# Engineering a nanobody against ribonuclease VapC

The target was the bacterial ribonuclease VapC, possibly a single domain of it: MSYFDSAYIAKFYVDEPDSEAVRRLAERLARVHCCALGRIEVAGVFHRKWREGAFSEREFHEVLAQFTDDCTAGLWTWLSVTDRLIANAAESLRTLSKRITIRSSDALHLACAREHGLRRVYTNDRRMLRAAPAFGIEAMGI

The starting binder was a nanobody (VHH): EVQLVESGGGVVQPGGSLRLSCVASRIPDGLRLVAWYRQTPGNQRDWLATISVDSETEYADSVKGRFTVSRDNAKNTVYLQMNSLRPEDTALYYCRDARHGYWGQGTLVTVSS

Modelled complex:
């Protein structure tokens, strides 16, 4: 059982150099987890691709419909954002070294993975990779 | 174009067993990540089980211990073995290949005495 950050889930749907490798990784896993915040983050990637001209309007709506269908079908396991999770993520930031740059959303993802015993997080984000040990998480890229 | 066909549905008494099959045609790389679902009238499709390309499996709590998903790569087929069937298992059963997001037409399972 593995955790993907939202950028990895988005790669399932967009064509980037590493997307096929991410798709094949996902296909070897019976269940992929992500914090429920990731659902809106993935939609945000599709919207940005449209705004930047990488997607036509038709492509944007098609990919968003496919993602919505996959969420309903349970392809991705979305882990709830609870008051407890938010408090735990904030506490982790309180004790994090001042030298480690991390966004609040990254802290939420790492705290979410920790709370569910998901010790491995797939990400290419340098900030998450650097911060992950402080959360007891092994973060890695492909 | 991908086509998924479910088969093996039918009428069975409570406590009985059925084996469903999901066969794909025109999938370039064959079946990859396949999941089984069921749907009753007026409800959303409920996820039941998933089998990965490496035969890793996950099950919904409602069917764990009674249903087993398996695959035969030589036949490009995924199976759902359903044991200890109950009236609440009555539904239209679908398979889905996650890479393409296609659904089959479904196969009806009716559990009644």
């Amino acid at each position: 059982m593995s955790y993907f950050d939202s950028a990895y889930i988005a790669k399932f749907y967009v064509d980037e150099p590493d997307s096929e490798a991410v798709r094949r990784l996902a296909e070897r896993l019976a269940r992929v987890h992500c914090c429920a915040l990731g659902r809106i983050e993935v939609a945000g990637v599709f919207h940005r691709k449209w705004r930047e001209g990488a997607f036509s309007e038709r492509e944007f709506h098609e990919v968003l419909a496919q993602f919505t269908d996959d969420c309903t079908a349970g392809l991705w396991t979305w882990l709830s954002v609870t008051d407890r999770l938010i408090a735990n993520a904030a506490e982790s930031l309180r004790t994090l070294s001042k030298r480690i740059t991390i966004r609040s959303s990254d802290a939420l993802h790492l705290a979410c993975a920790r709370e569910h015993g998901l010790r491995r997080v797939y990400t290419n984000d340098r900030r998450m990779l650097r911060a992950a040990p402080a959360f007891g998480i092994e973060a890695m890229g492909i | 174009e991908v086509q998924l066909v479910e088969s093996g549905g039918g009428v069975v008494q409570p406590g009985g067993s059925l084996r469903l099959s999901c066969v794909a045609s025109r999938i370039p790389d064959g079946l990859r990540l396949v999941a089984w679902y069921r749907q009753t009238p007026g409800n959303q499709r409920d996820w039941l089980a998933t089998i990965s390309v490496d035969s890793e499996t996950e099950y919904a709590d409602s069917v764990k211990g009674r249903f087993t998903v398996s695959r035969d790569n030589a036949k490009n087929t995924v199976y759902l073995q359903m044991n200890s069937l109950r009236p609440e298992d009555t539904a239209l059963y679908y398979c889905r290949d996650a890479r393409h997001g296609y659904w089959g037409q479904g196969t009806l399972v009716t559990v009644s005495s």

Residues are numbered sequentially along each chain, not by an antibody convention. All structures and binding effects described here were predicted by computation, and none was measured.

The site was largely helical and highly charged. One stretch of the target presented Glu20, Arg23, Arg24, Glu27 and Arg28, then ran through a loop at Leu29 and Ala30 into a strand at Arg31. A second patch comprised Asp69, Asp70, Ala73 and Leu75.

Of the nanobody's binding loops, CDR1 faced target Arg24 and Glu27, CDR2 followed Glu27 through Arg31, and CDR3 reached both patches. Framework residues Tyr37 and Trp103 rested on target Ala73. Each step introduced substitutions into the best design so far, called the template.

## Step 1. p.Glu56Tyr and p.Arg99Phe

The variant carrying p.Glu56Tyr in CDR2 and p.Arg99Phe in CDR3 scored far below the template and was discarded. Binder Glu56 had been peripheral, whereas Arg99 had formed salt bridges with target Glu20 and Glu27. Phenylalanine cannot pair with carboxylates, which may explain the decline, but the variant yielded no reliable structure in which to check this.

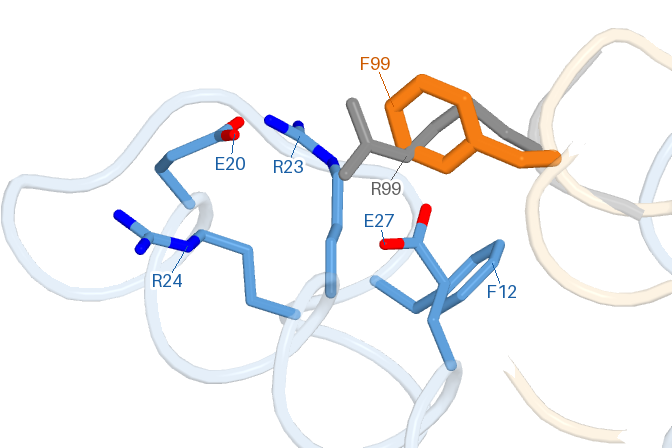
The p.Arg99Phe substitution near target Glu20, Arg23 and Glu27, with the old side chain gray, the new one orange and target residues blue. In every panel, a dashed line is a polar contact in that particular model; the text goes by what most predictions agree on, which may be fewer bonds.

## Step 2. p.Arg32Ser, p.Val53Ile and p.Ala98Ile

Together, p.Arg32Ser, p.Val53Ile and p.Ala98Ile, one in each loop, were predicted to impair binding severely. In the template, Arg32 formed a salt bridge with target Glu27, Val53 made a backbone hydrogen bond to the same residue, and Ala98 lay against target Leu75. Serine removed a charge and the isoleucines added bulk. The variant could not be placed confidently, so the cause remained unresolved, and the template was kept.

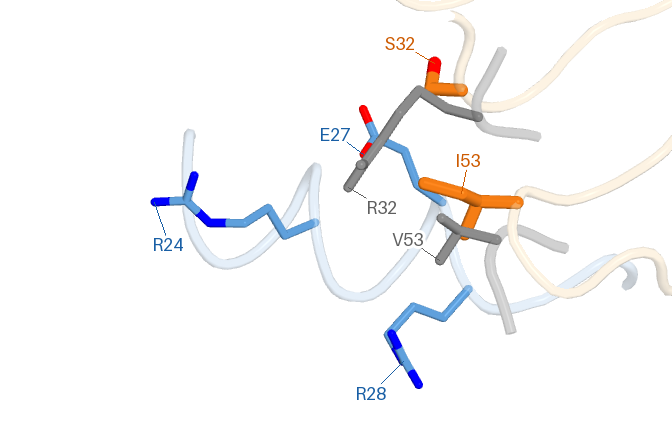
The p.Val53Ile and p.Arg32Ser substitutions beside target Arg24, Glu27 and Arg28.

## Step 3. p.Asp29Glu, p.Ser52Thr and p.Glu58Asp

With p.Asp29Glu in CDR1 and p.Ser52Thr and p.Glu58Asp in CDR2, the design scored above the template and replaced it. The acidic side chains changed length but kept their salt bridges, binder Glu29 to target Arg24 and binder Asp58 to target Arg31. Thr52 lacked the serine's hydrogen bond to the backbone of target Arg28, but extended its packing from Arg28 and Leu29 to Ala30. Its extra methyl group may have fitted the target loop better, although that contribution was not isolated.

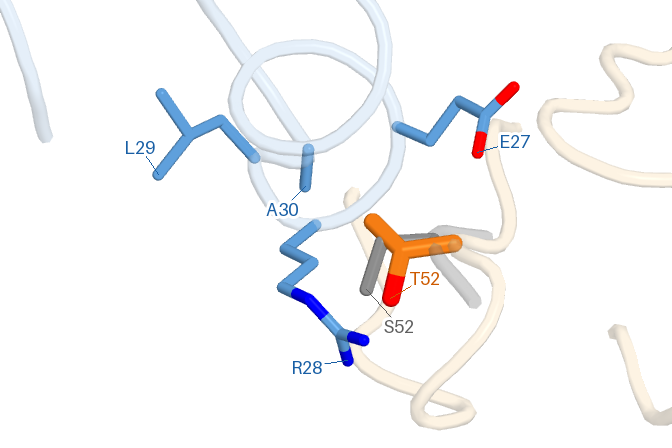
The p.Ser52Thr substitution against target Arg28, Leu29 and Ala30.

## Step 4. p.Thr57Lys and p.Ala98Ser

Predicted binding improved with p.Thr57Lys in CDR2 and p.Ala98Ser in CDR3, and both were carried forward. Before and after, binder residue 57 only grazed target Ala30, and residue 98 only grazed target Phe12 and Leu75. Elsewhere, binder Arg99 gained contact with Phe12, while framework Trp47 lost its packing against target Arg31. These shifts did not clearly explain the gain.

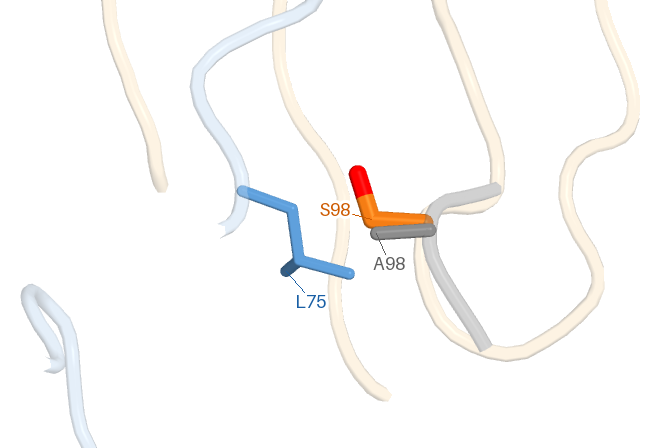
The p.Ala98Ser substitution next to target Leu75.

## Step 5. p.Asp54Gln and p.Gly101Gln

Introducing p.Asp54Gln in CDR2 and p.Gly101Gln in CDR3 put the score far below that of the template, which was retained. Binder Asp54 had by now formed a salt bridge with target Arg28, which a neutral amide could not reproduce. Gly101 had sat near target Gln66 and Asp69, where a side chain may have been difficult to accommodate. No dependable model of the complex emerged to distinguish these explanations.

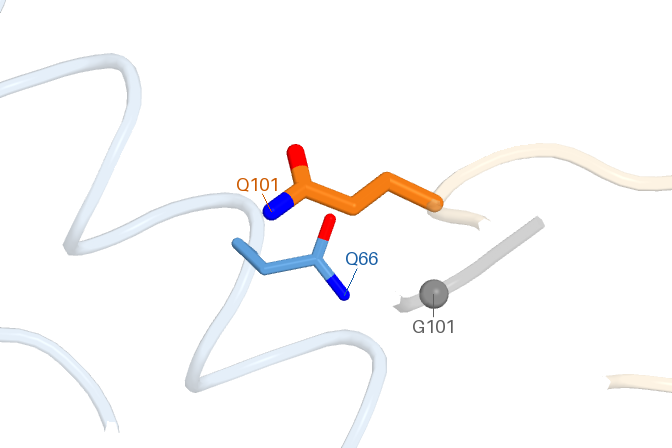
The p.Gly101Gln substitution near target Gln66, with the variant superimposed on the template's pose.

## Step 6. p.Glu29Asp, p.Thr52Ser and p.Asp58Asn

The reversions p.Glu29Asp and p.Thr52Ser, combined with p.Asp58Asn, greatly impaired predicted binding and were not adopted. Binder Asp29 still paired with target Arg24 but lay near the like-charged Glu20. Ser52 regained its hydrogen bond and gave up packing against target Ala30, while neutral Asn58 lost the salt bridge to target Arg31. The pairing of binder Asp54 with target Arg28 also disappeared, so several losses probably added up.

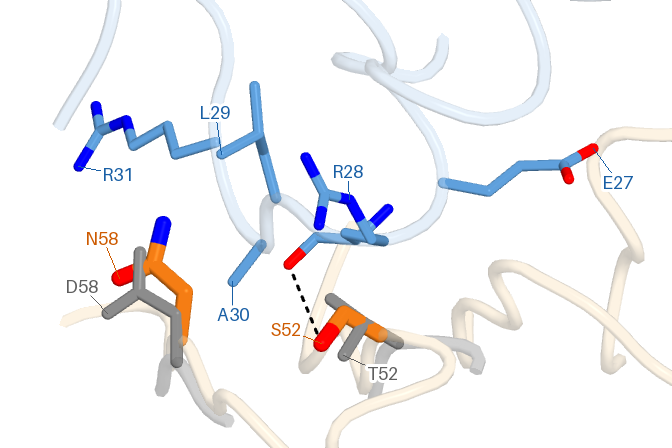
The p.Thr52Ser and p.Asp58Asn substitutions along target Glu27 to Arg31.

## Step 7. p.Asp54Gln, p.Arg96Gly and p.Gly101Asn

A design combining p.Asp54Gln with p.Arg96Gly and p.Gly101Asn in CDR3 scored far below the template and was dropped. Binder Arg96 had formed salt bridges with target Asp69 and Asp70, and Asp54 with target Arg28. The variant adopted a different pose, in which Gln54 had no stable partner, Gly96 brushed target Pro17 and Asn101 met target Glu16. The lost charges had plausibly helped to orient the nanobody.

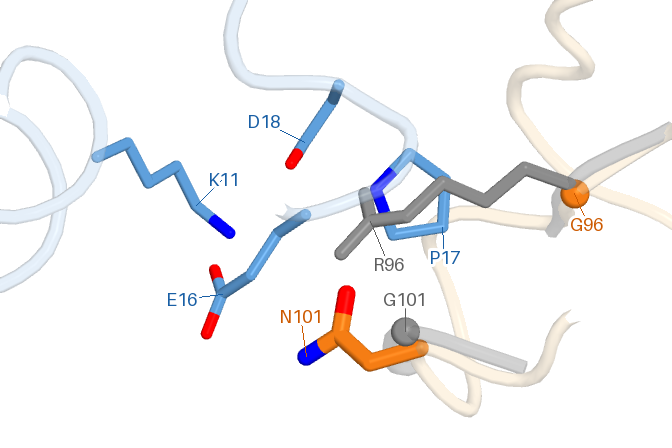
The p.Arg96Gly and p.Gly101Asn substitutions near target Glu16 and Pro17, with the template superimposed on the new pose.

## Step 8. p.Arg32Tyr and p.Arg96His

The pair p.Arg32Tyr and p.Arg96His was predicted to impair binding greatly, leaving the template unchanged. No trustworthy pose was found. The arginines had engaged target Glu27, Asp69 and Asp70, and neutral tyrosine and mostly uncharged histidine were probably poor replacements opposite these acids.

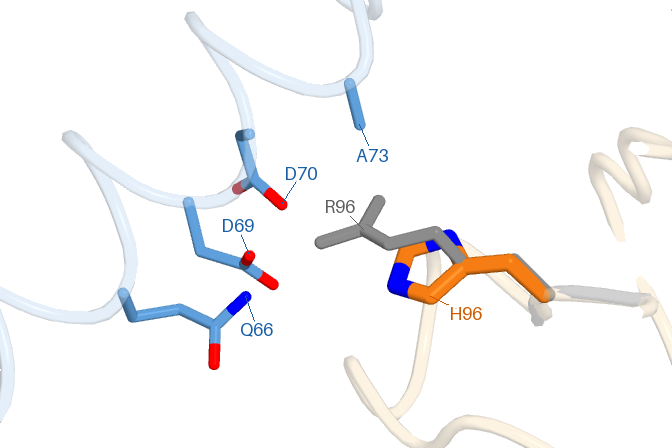
The p.Arg96His substitution near target Asp69, Asp70 and Ala73, with the variant overlaid on the template's pose.

## Step 9. p.Thr52Ser, p.Lys57Thr and p.Asp58Asn

Within CDR2, p.Thr52Ser, p.Lys57Thr and p.Asp58Asn together scored far below the template and were rejected. Binder Asn58 lay against target Ala30 and Arg31 but could not form a salt bridge. Ser52 again exchanged Ala30 packing for a hydrogen bond, and Thr57 remained marginal. The result suggested, without proving it, that touching Arg31 was no substitute for complementing its charge.

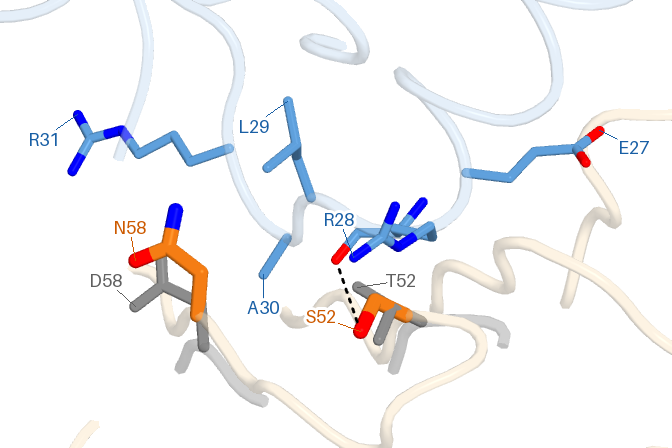
The p.Thr52Ser and p.Asp58Asn substitutions facing target Arg28, Ala30 and Arg31.

## Step 10. p.Val53Tyr and p.His100Leu

Predicted binding fell sharply with p.Val53Tyr in CDR2 and p.His100Leu in CDR3, so neither was kept. Binder Tyr53 preserved the backbone hydrogen bond to target Glu27 but lost valine's packing against Glu27 and Arg28. His100 had skimmed target Gln66, and Leu100 made no persistent contact. Salt bridges to target Arg24 and Asp69 also vanished, perhaps because the large ring altered how the nanobody sat.

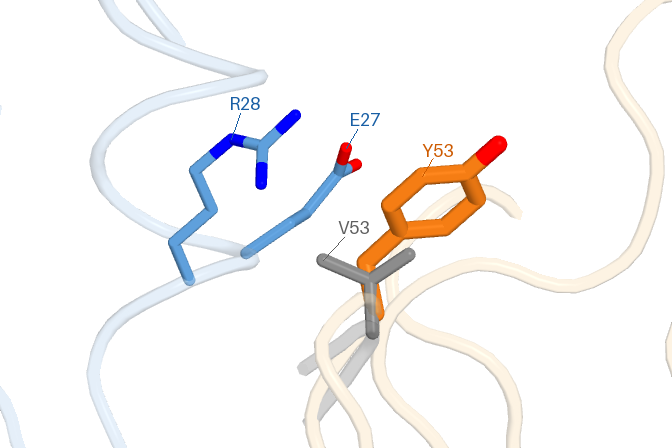
The p.Val53Tyr substitution beside target Glu27 and Arg28.

## Step 11. p.Thr52Ser, p.Lys57Thr and p.Ser98Val

The combination of p.Thr52Ser, p.Lys57Thr and p.Ser98Val scored far below the template and was set aside. Binder Val98 gained hydrophobic contact with target Leu75, while Ser52 and Thr57 behaved as in step 9. Binder Arg96, however, lost its salt bridge to target Asp69 and its packing against Asp70 and Ala73. That packing had also been lost in steps 6 and 9, so valine was not necessarily responsible.

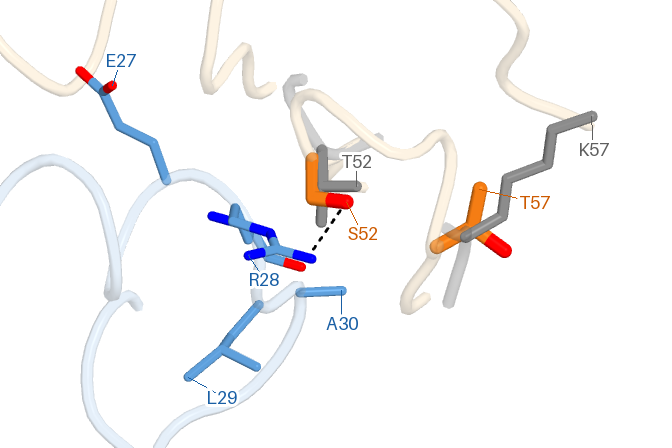
The p.Thr52Ser and p.Lys57Thr substitutions near target Glu27 to Ala30.

## Step 12. p.Glu29Leu, p.Arg32Gln and p.Leu33Phe

Changing CDR1 through p.Glu29Leu, p.Arg32Gln and p.Leu33Phe severely impaired predicted binding, and the template stood. The first two substitutions removed the charges that had paired with target Arg24 and Glu27. The third put an aromatic ring where leucine had rested against Glu27. Poorer charge complementarity was a likely cause, though the complex could not be modelled reliably.

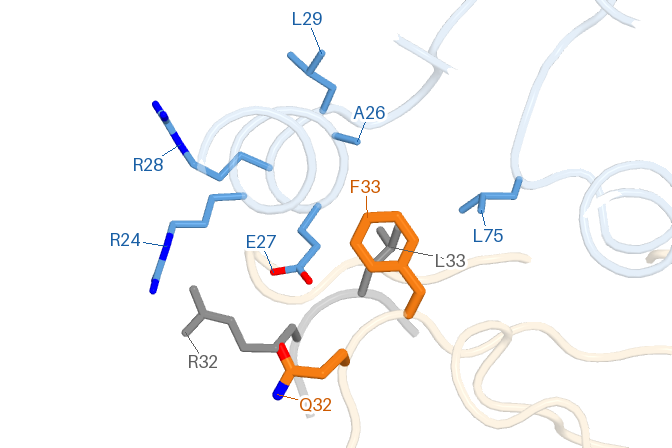
The p.Leu33Phe and p.Arg32Gln substitutions around target Arg24, Ala26, Glu27 and Leu29.

## Step 13. p.Leu33Lys and p.Ser98Ala

The variant carrying p.Leu33Lys in CDR1 and the reversion p.Ser98Ala scored above the template and succeeded it. Binder Lys33 kept the packing against target Glu27 and added hydrogen bonds to the backbone of target Ala26 and Leu29. Lysine suits such a helix end because its hydrocarbon stem can pack while its amino group reaches exposed carbonyls. Ala98, like serine, made only glancing contacts, and binder Arg99 lost some packing along with a close approach to the like-charged target Arg23. Lys33 was the likelier source of the gain but was not tested alone.

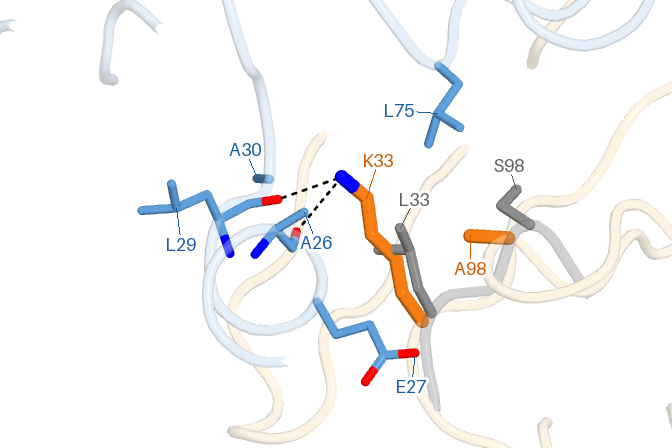
The p.Leu33Lys and p.Ser98Ala substitutions with target Ala26, Glu27, Leu29 and Leu75.

## Step 14. p.Arg32Lys and p.Ala98Leu

Together, p.Arg32Lys and p.Ala98Leu were predicted to impair binding greatly and were not retained. Binder Lys32 lost the salt bridge to target Glu27 yet stayed near the positive Arg24, apparently keeping a repulsion without its compensation. Leu98 packed against target Phe12 and Leu75, but, as in step 11, more hydrophobic contact here did not yield a better design.

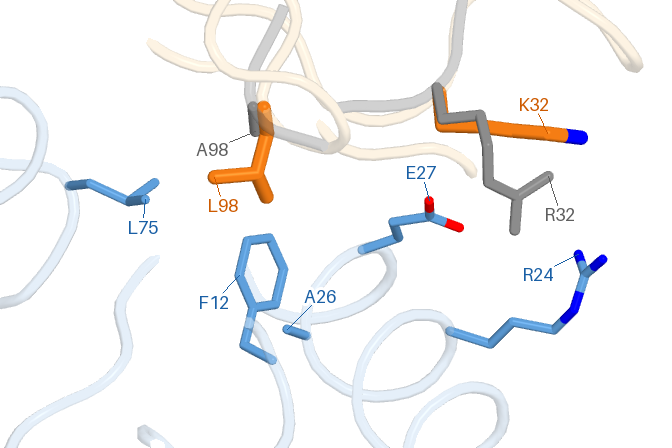
The p.Arg32Lys and p.Ala98Leu substitutions among target Phe12, Arg24, Glu27 and Leu75.

## Step 15. p.Arg96Tyr and p.Ala98Gly

With p.Arg96Tyr and p.Ala98Gly, the design scored far below the template and was discarded. Binder Tyr96 offered a hydrogen bond to target Asp70 in place of arginine's salt bridges and packing. Gly98 scarcely reached target Phe12, and framework Trp103 lost a hydrogen bond to target Asp69. Poorer engagement of this acidic patch was the most plausible explanation.

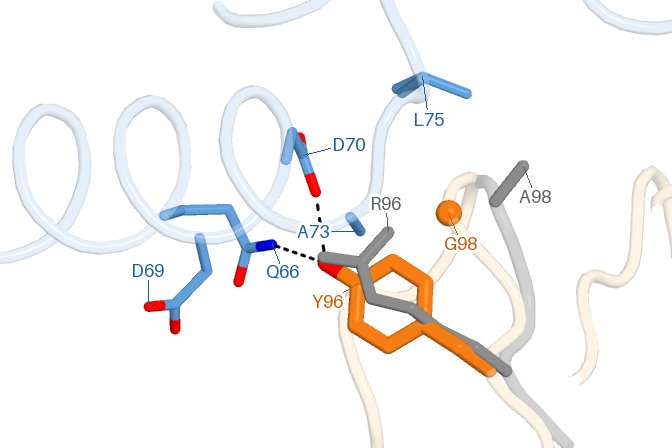
The p.Arg96Tyr and p.Ala98Gly substitutions near target Asp69, Asp70, Ala73 and Leu75.

## The resulting design

The best design was the template established in step 13: EVQLVESGGGVVQPGGSLRLSCVASRIPEGLRKVAWYRQTPGNQRDWLATITVDSEKDYADSVKGRFTVSRDNAKNTVYLQMNSLRPEDTALYYCRDARHGYWGQGTLVTVSS

It carried p.Asp29Glu, p.Leu33Lys, p.Ser52Thr, p.Thr57Lys and p.Glu58Asp. It scored far above the starting nanobody, and its interface was predicted with confidence.

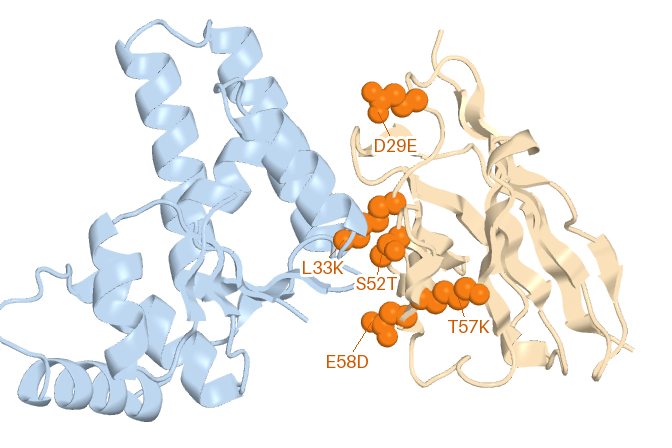
The final complex, with the target pale blue, the binder pale orange and side chains that differ from the start as orange spheres.

## What VapC wants from a binder

The predictions favored matching the target's charges locally. Binder Glu29, Asp54 and Asp58 paired with target Arg24, Arg28 and Arg31, respectively. Binder arginines met the target's acids: Arg32 at Glu27, Arg96 at Asp69 and Asp70, and Arg99 at Glu20 and Glu27. Where the target helix turned into a loop, the preferred binder residues were a hydrogen-bonding Lys33 and the compact, branched Thr52 and Val53. The aromatic Tyr37 and Trp103 covered target Ala73 but were never varied.

Because substitutions always came in groups, preferences at single positions remained inferences. The predictions argued against neutralizing any of the paired charges, exchanging Arg32 even for lysine, placing aromatic rings at binder positions 33 or 53, or enlarging position 98 beyond alanine or serine. They favored modest adjustments that preserved the salt bridges while adding close packing or hydrogen bonds to the target's backbone.